# Variants of a minibinder against an IrrE N-terminal-like domain-containing protein

The target was an IrrE N-terminal-like domain-containing protein from Micrococcales, possibly one domain of it.

Target sequence: MEDMLDVARERGVRVAWRDLGRRNGEYHSTGLIVLNPKRSLTVQRVTLAHELGHARYGHTWTEDAAAHRRNERLADEHAAALLIGVGEYAAAERTVGPHLGALARELGVTAQIVEAWQRLAQRTRRIA

Starting binder sequence: MKELTKVVVDFFYKYSNQDKLSKKEIRKAIKKLKKAIEKGLKSKDKKERRVAKELAKILKQIKKGFKKYGRIPFILLLELIDALNQ

Co-folded model of the target and the binder:
Amino acid sequence: MEDMLDVARERGVRVAWRDLGRRNGEYHSTGLIVLNPKRSLTVQRVTLAHELGHARYGHTWTEDAAAHRRNERLADEHAAALLIGVGEYAAAERTVGPHLGALARELGVTAQIVEAWQRLAQRTRRIA
Amino acid sequence: MKELTKVVVDFFYKYSNQDKLSKKEIRKAIKKLKKAIEKGLKSKDKKERRVAKELAKILKQIKKGFKKYGRIPFILLLELIDALNQ
Repeated sequence: MEDMLDVARERGVRVAWRDLGRRNGEYHSTGLIVLNPKRSLTVQRVTLAHELGHARYGHTWTEDAAAHRRNERLADEHAAALLIGVGEYAAAERTVGPHLGALARELGVTAQIVEAWQRLAQRTRRIA
Repeated sequence: MKELTKVVVDFFYKYSNQDKLSKKEIRKAIKKLKKAIEKGLKSKDKKERRVAKELAKILKQIKKGFKKYGRIPFILLLELIDALNQ
């Protein structure tokens, strides 16, 4: 958790906590990320990293479903890059095997972030 | 070298979603990859022999991982593609 709070501070992004009901977090273009304190620390850390992705790319609300899906995918890939190093991933896979649930538990993230990490790794190596 | 590259690239893309593939399909693909690597090891092209040698080492780990886990460890797929980029 502190690692992502440090990243937010370095980027000049403020972090606040509010009960957001069923939502995990939100990003305001004024440079504010709001996290839901009712979620686990793992979910809050993952959510902060995701919202930092929206901040980094300047994502704004859109009614275009395709653009929204792309923005969410990019935010998750950004979060995965912040949360998981390639050496850390390799060690985790060696220790607990290649299944997403086990990897997520070992890496202290969600399965969705592990998937995003794999997609990013594939995309950056997609040559031939 | 083009044939070896195509087989490796096809293998890499196919196994990005290996949860949708049967173990029989995965074993067949590993056999196809093995045959392409063996051909590369006998190539007259020095670069192809060098790449095939590296791929053979990775394939050994892929077979071991698949036997142990029932799926190919993702990091080994990345190593296959990295071997082509040298």

Nothing here was measured: the structures were predicted, and every binding outcome was inferred from them.

Round 1. R71→Y ranked far lower than the starting sequence. In a binder loop, R71 had rested against target P98 and H99, whereas tyrosine reached only P98. Nearby, binder Y69 lost its backbone hydrogen bond to target H99, and binder P73 lost contact with target E93. The rigid ring may have unsettled the fit of the loop.

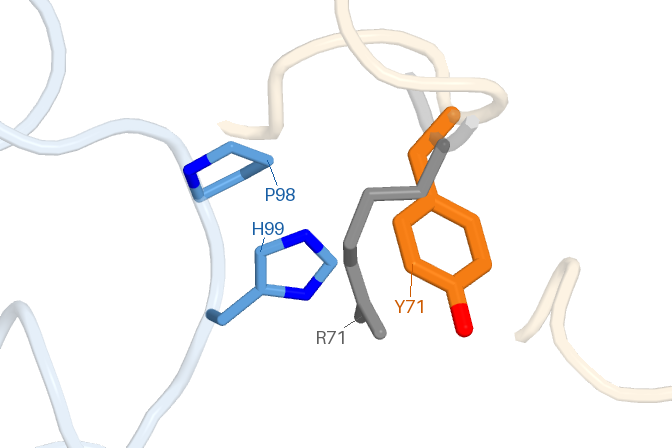
R71→Y near target P98 and H99, with the old side chain in gray, the new one in orange and target residues in blue. Each close-up shows one of several predicted models, with close polar atoms joined by dashes; the text counts only contacts that most of the models share.

Round 2. With D82→W, predicted binding was much weaker. D82, on binder helix 4, had formed a salt bridge with target R125. Tryptophan, bulky and uncharged, could not replace that pairing and lay against target V86 instead. Binder L78 also lost contact with R125, and the backbone hydrogen bond between binder Y69 and target H99 disappeared.

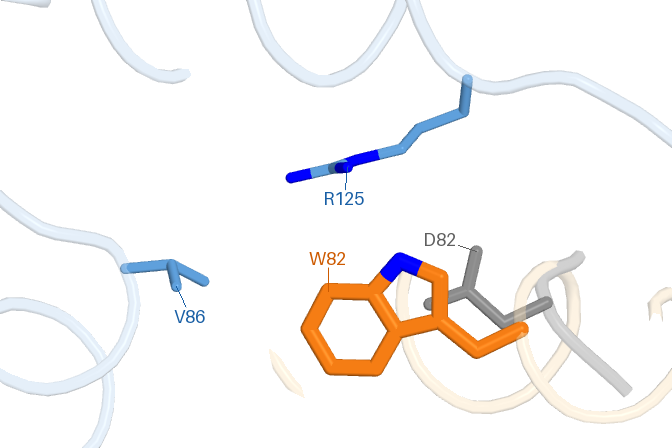
D82→W, shown with target V86 and R125.

Round 3. R71→L + F74→H ranked about level with the starting sequence, which was retained. Leucine preserved the loop's contacts with target P98 and H99. On binder helix 4, F74 had packed against target Y89, W117, Q118 and A121; histidine gave up W117 and A121 but added a hydrogen bond to target Q122. This round alone could not distinguish two neutral edits from two opposing ones.

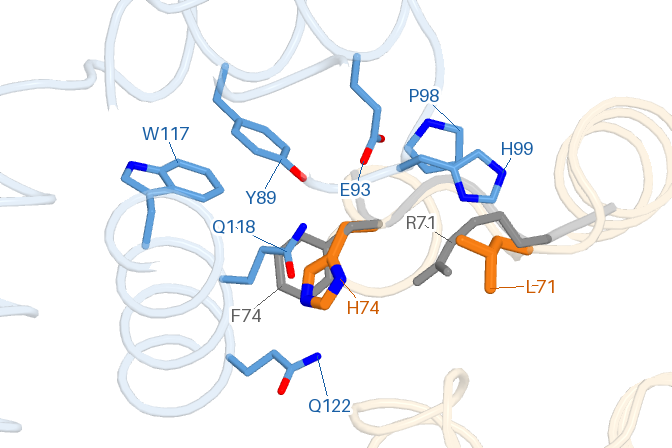
R71→L + F74→H among target Y89, E93, P98, H99, W117, Q118 and Q122.

Round 4. R71→L alone came out ahead in the prediction and became the parent sequence, the base for subsequent edits. Like arginine, leucine touched target P98 and H99, while binder P73 shifted from target E93 to P98. A compact nonpolar side chain apparently suited this target loop. By comparison, F74→H had probably cancelled this gain in round 3.

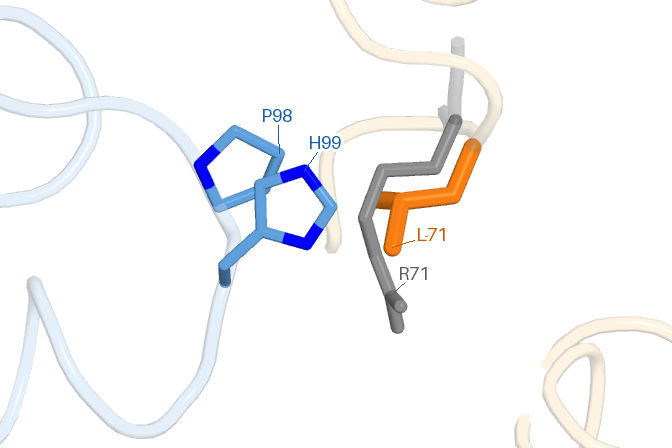
R71→L beside target P98 and H99.

Round 5. D19→R was predicted to strengthen binding and was carried forward. The aspartate, on binder helix 1, had made no consistent contact with the target. The longer arginine reached target L100, formed a salt bridge with target E115 and donated a hydrogen bond to target Q118. Both the added reach and the reversal of charge near a glutamate plausibly helped.

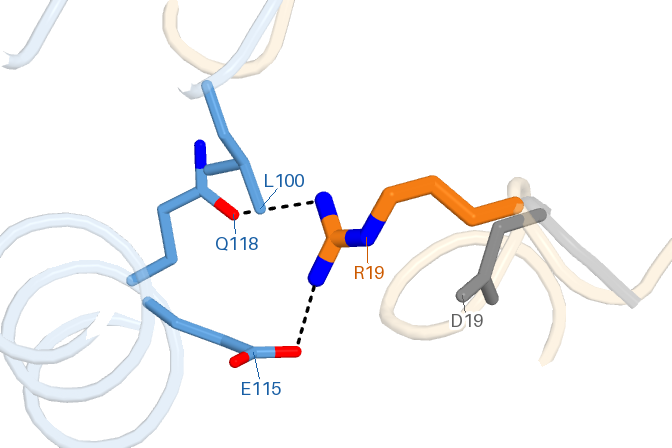
D19→R with target L100, E115 and Q118.

Round 6. I75→R + N85→D ranked lower than the parent sequence. On binder helix 4, R75 gained a salt bridge with target E93, but lost isoleucine's contact with target A90 and brought positive charge close to target R94. D85 lacked the hydrogen bonds that N85 had made to the backbone of target R126 and A128. Binder V9, I81 and L84 all lost target I127, although binder Y13 engaged R126. Either edit could have caused the decline.

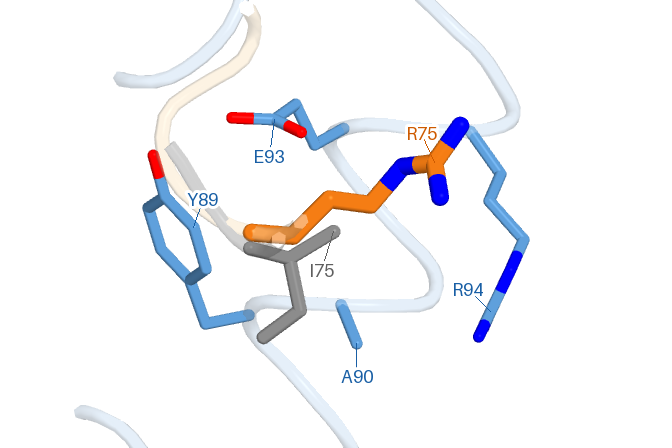
I75→R near target Y89, A90, E93 and R94.

Round 7. L78→K came out far behind in the prediction. L78, on binder helix 4, had lain against target W117, A121 and R125. Lysine retained only R125, placing two positive charges together. Binder D82 lost its salt bridge to that arginine, and binder L84 lost target I127. Repulsion and the loss of nonpolar packing probably both contributed.

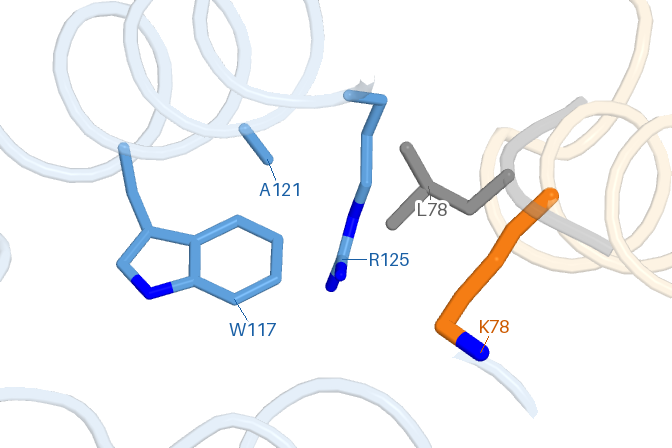
L78→K, shown with target W117, A121 and R125.

Round 8. R19→E + D82→I ranked far lower. The binder could not be placed reliably on the target, so its new contacts were unknown. In the parent sequence, R19 had paired with target E115, and D82 with target R125. Reversing one binder charge and removing the other would be expected to break both salt bridges, but the two effects could not be separated.

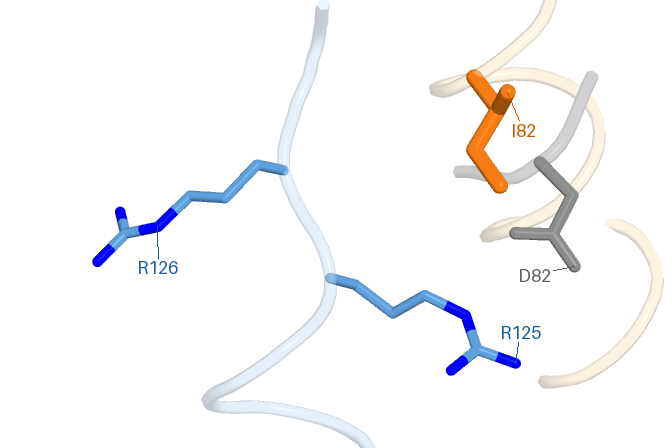
D82→I near target R125 and R126, with the variant superimposed on the pose of the parent sequence.

Round 9. Predicted binding was stronger with I81→V, which entered the parent sequence. On binder helix 4, isoleucine had touched target R125 and I127; the smaller valine touched only I127. Binder F12 moved from R125 to I127, binder Y13 also reached I127, and binder I75 gained target Y89. Meanwhile, binder L78 lost target W117, and binder L84 lost I127. Removing one carbon may have let the target's C-terminal tail settle closer to binder helix 1.

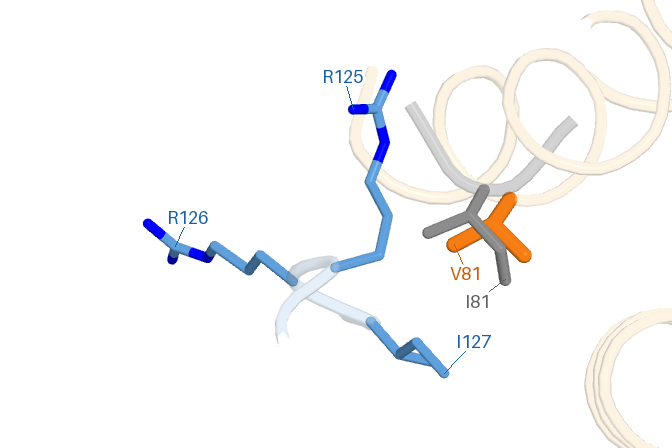
I81→V alongside target R125, R126 and I127.

Round 10. F12→L was predicted to weaken binding. F12, on binder helix 1, had packed against target Q122 and I127, whereas leucine made only a backbone hydrogen bond to Q122. Neighbouring binder Y13 lost its packing against both residues, and binder N85 no longer rested on target A128. New contacts from binder V81 to target R125 and binder L84 to I127 apparently did not make up for the aromatic ring.

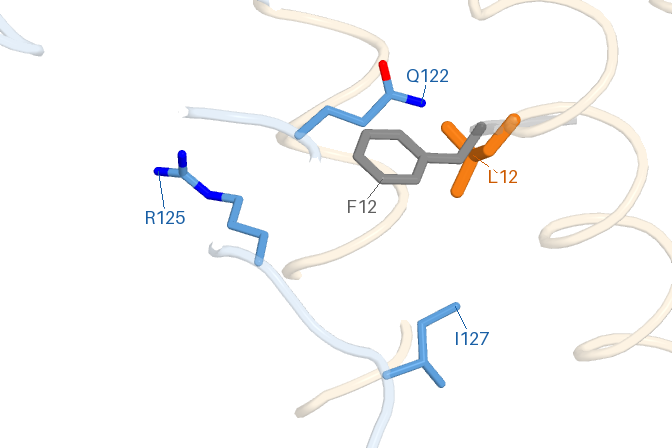
F12→L with target Q122, R125 and I127.

Round 11. Y15→A + I75→M ranked higher, and both edits were kept. Position 15, on binder helix 1, had no persistent target contact before or after. Methionine reproduced isoleucine's packing against target Y89, A90 and E93 and its backbone hydrogen bond to E93, while binder L71 lost target P98. The flexible methionine may have fitted the target helix better, but the contacts did not explain the gain, and neither edit was tested alone.

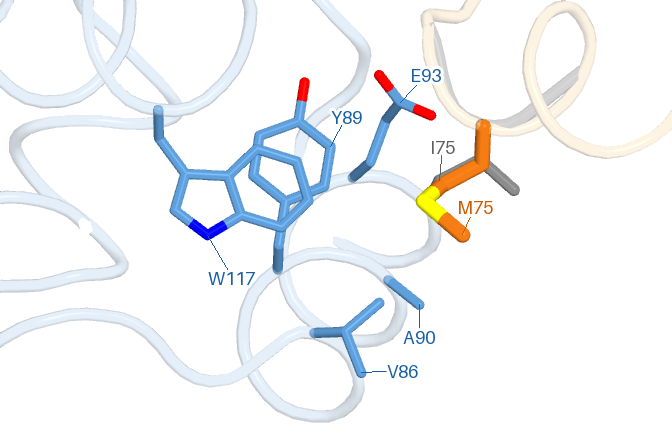
I75→M among target V86, Y89, A90, E93 and W117.

Round 12. L84→V came out behind the parent sequence in the prediction. L84, near the end of binder helix 4, had only grazed target A128, and valine made no lasting contact. Binder F12 lost target I127, and binder N85 lost its hydrogen bond to the A128 backbone. The cost may therefore have been indirect, arising from poorer support of the target's tail.

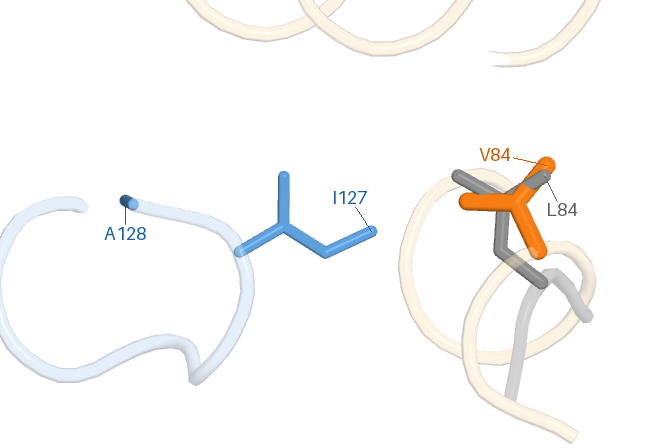
L84→V near target I127 and A128.

Round 13. F74→K made predicted binding much weaker. Lysine maintained contact with target Y89 and Q118 and the backbone hydrogen bond to target E93, but missed target W117 and A121. Binder Y13 and M75 lost packing against target Q122 and E93, respectively. Gains elsewhere, including a hydrogen bond from binder S16 to Q122, did not compensate. A narrow, charged chain seemed a poor substitute for a ring on this largely nonpolar patch.

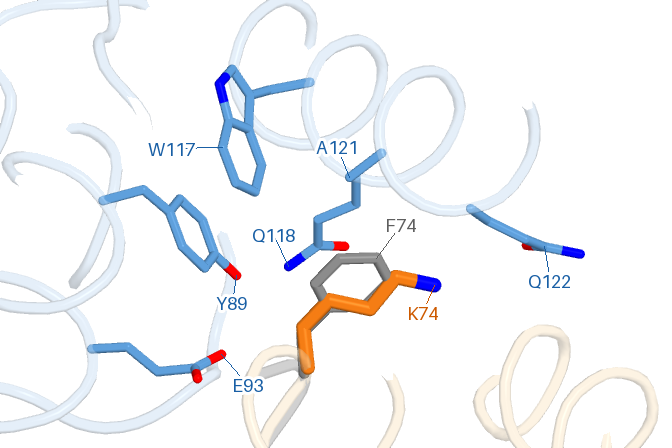
F74→K with target Y89, E93, W117, Q118, A121 and Q122.

Round 14. L78→D ranked far lower. Leucine's packing against target R125 gave way to a salt bridge, and binder F12 shifted from target I127 to R125. Binder V81 also gained R125, and binder F74 gained target Q122. Since lysine had fared badly here too, the position appeared to need nonpolar surface more than either charge. Aspartate's low helix propensity may have added to the cost.

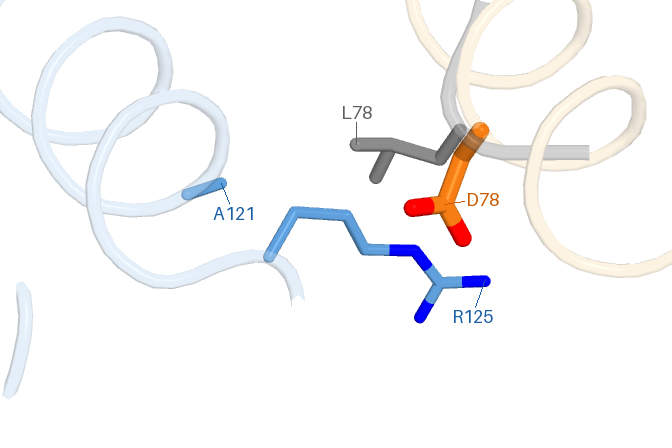
L78→D beside target A121 and R125.

Round 15. F74→H, now on its own, was predicted to weaken binding greatly. Histidine kept target Y89 and Q118 and the backbone hydrogen bond to target E93, and added a hydrogen bond to the Q118 backbone. As in round 3, it lost target W117 and A121, although binder L78 picked up A121. The smaller, more polar ring apparently could not replace phenylalanine's packing, supporting the comparison of rounds 3 and 4.

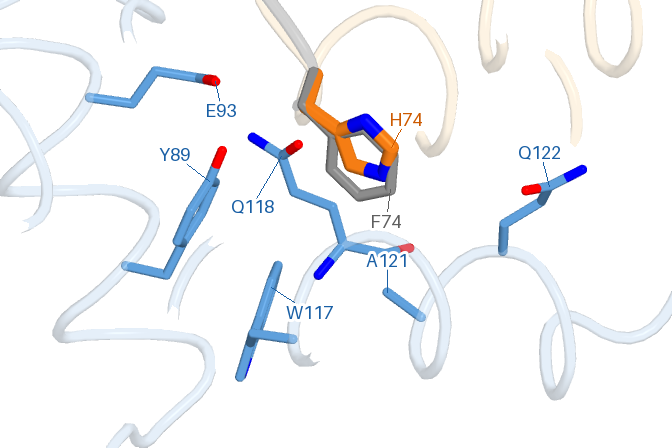
F74→H among target Y89, E93, W117, Q118, A121 and Q122.

Round 16. G40→A left predicted binding essentially unchanged and was not adopted. Neither residue at this position on binder helix 2 made sustained contact with the target, and the only contact gained was between binder L78 and target A121. Alanine generally favors helices more than glycine does, but any such benefit did not show in the ranking.

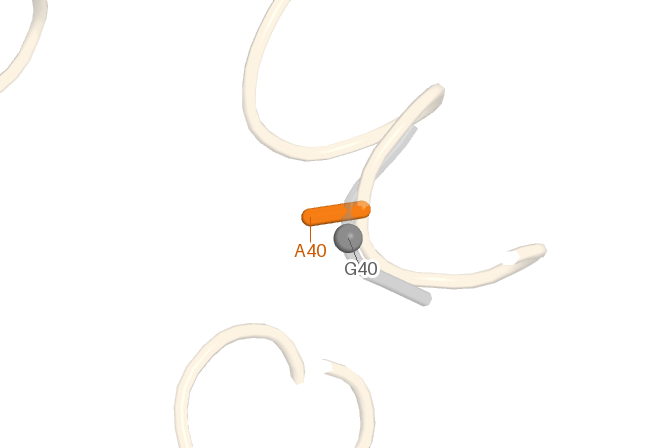
G40→A, with no target residue near enough to be drawn.

Round 17. F74→R + D82→N fell far behind in the prediction. No dependable arrangement of the complex emerged, leaving only the old contacts as a guide. The edits removed both the ring that had packed against target Y89, W117, Q118 and A121 and the charge that had paired with target R125. Single edits had shown both positions to be sensitive, so either or both could have been responsible.

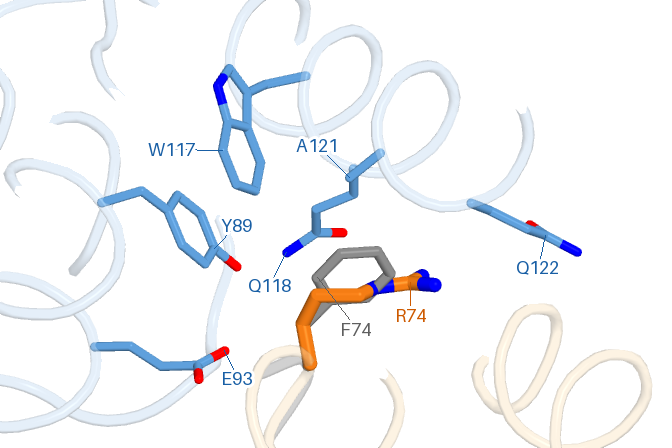
F74→R, shown with target Y89, E93, W117, Q118, A121 and Q122.

Round 18. With F74→N, predicted binding was far weaker. Asparagine held on to target Y89, Q118 and E93 and formed a hydrogen bond to target Q122, but did not reach target W117 or A121. Binder L78 gained A121, while binder F12 lost target I127 and binder Y13 lost Q122. As with histidine, an extra hydrogen bond seemed insufficient to repay the lost nonpolar contact.

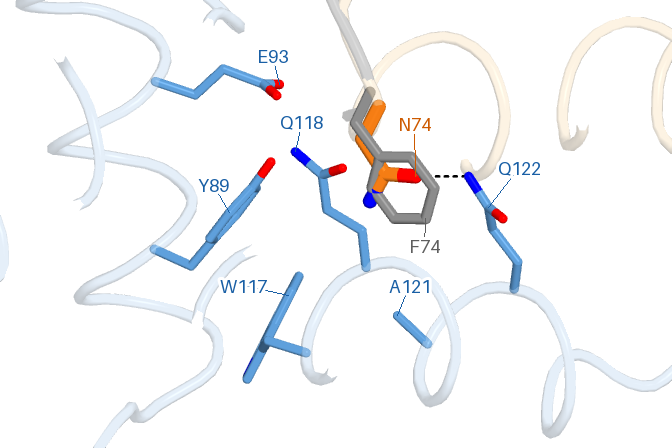
F74→N near target Y89, E93, W117, Q118, A121 and Q122.

The highest-ranked design was the parent sequence established in round 11. It carried Y15→A + D19→R + R71→L + I75→M + I81→V, ranked far higher than the starting sequence and had a confidently predicted interface.

Final binder sequence: MKELTKVVVDFFYKASNQRKLSKKEIRKAIKKLKKAIEKGLKSKDKKERRVAKELAKILKQIKKGFKKYGLIPFMLLLELVDALNQ

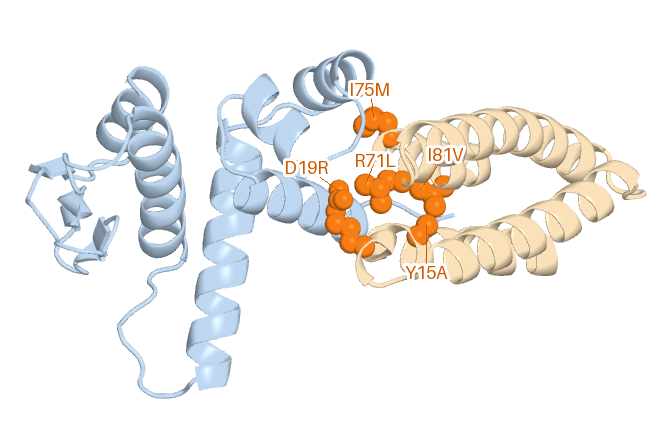
The final complex, with the target in pale blue, the binder in pale orange and side chains that differ from the start as orange spheres.

Overall, the predictions favored an interface built around binder helix 4. Position 74 was best served by phenylalanine, spanning target Y89, W117, Q118 and A121. Target R125 was best met by nonpolar leucine at binder position 78 together with acidic aspartate at 82. The preferred design also had a nonpolar side chain at 75 against target Y89, A90 and E93, a small one at 81 against target I127, and leucine at 84, with asparagine at 85 hydrogen-bonded to the backbone of the target's tail.

Around that helix, the predictions favored leucine at binder position 71, which lay with binder Y69 along the target's G97–H99 loop. On binder helix 1, they favored an aromatic ring at 12, sharing target Q122 and I127 with binder Y13, and arginine at 19, although only its contact with target L100 persisted in the final model. They disfavored polar or charged residues at binder position 74, either charge at 78, tyrosine at 71, tryptophan at 82 and smaller side chains at 12 or 84. At 74 and 78, a new hydrogen bond or salt bridge was not predicted to be worth the nonpolar packing it replaced.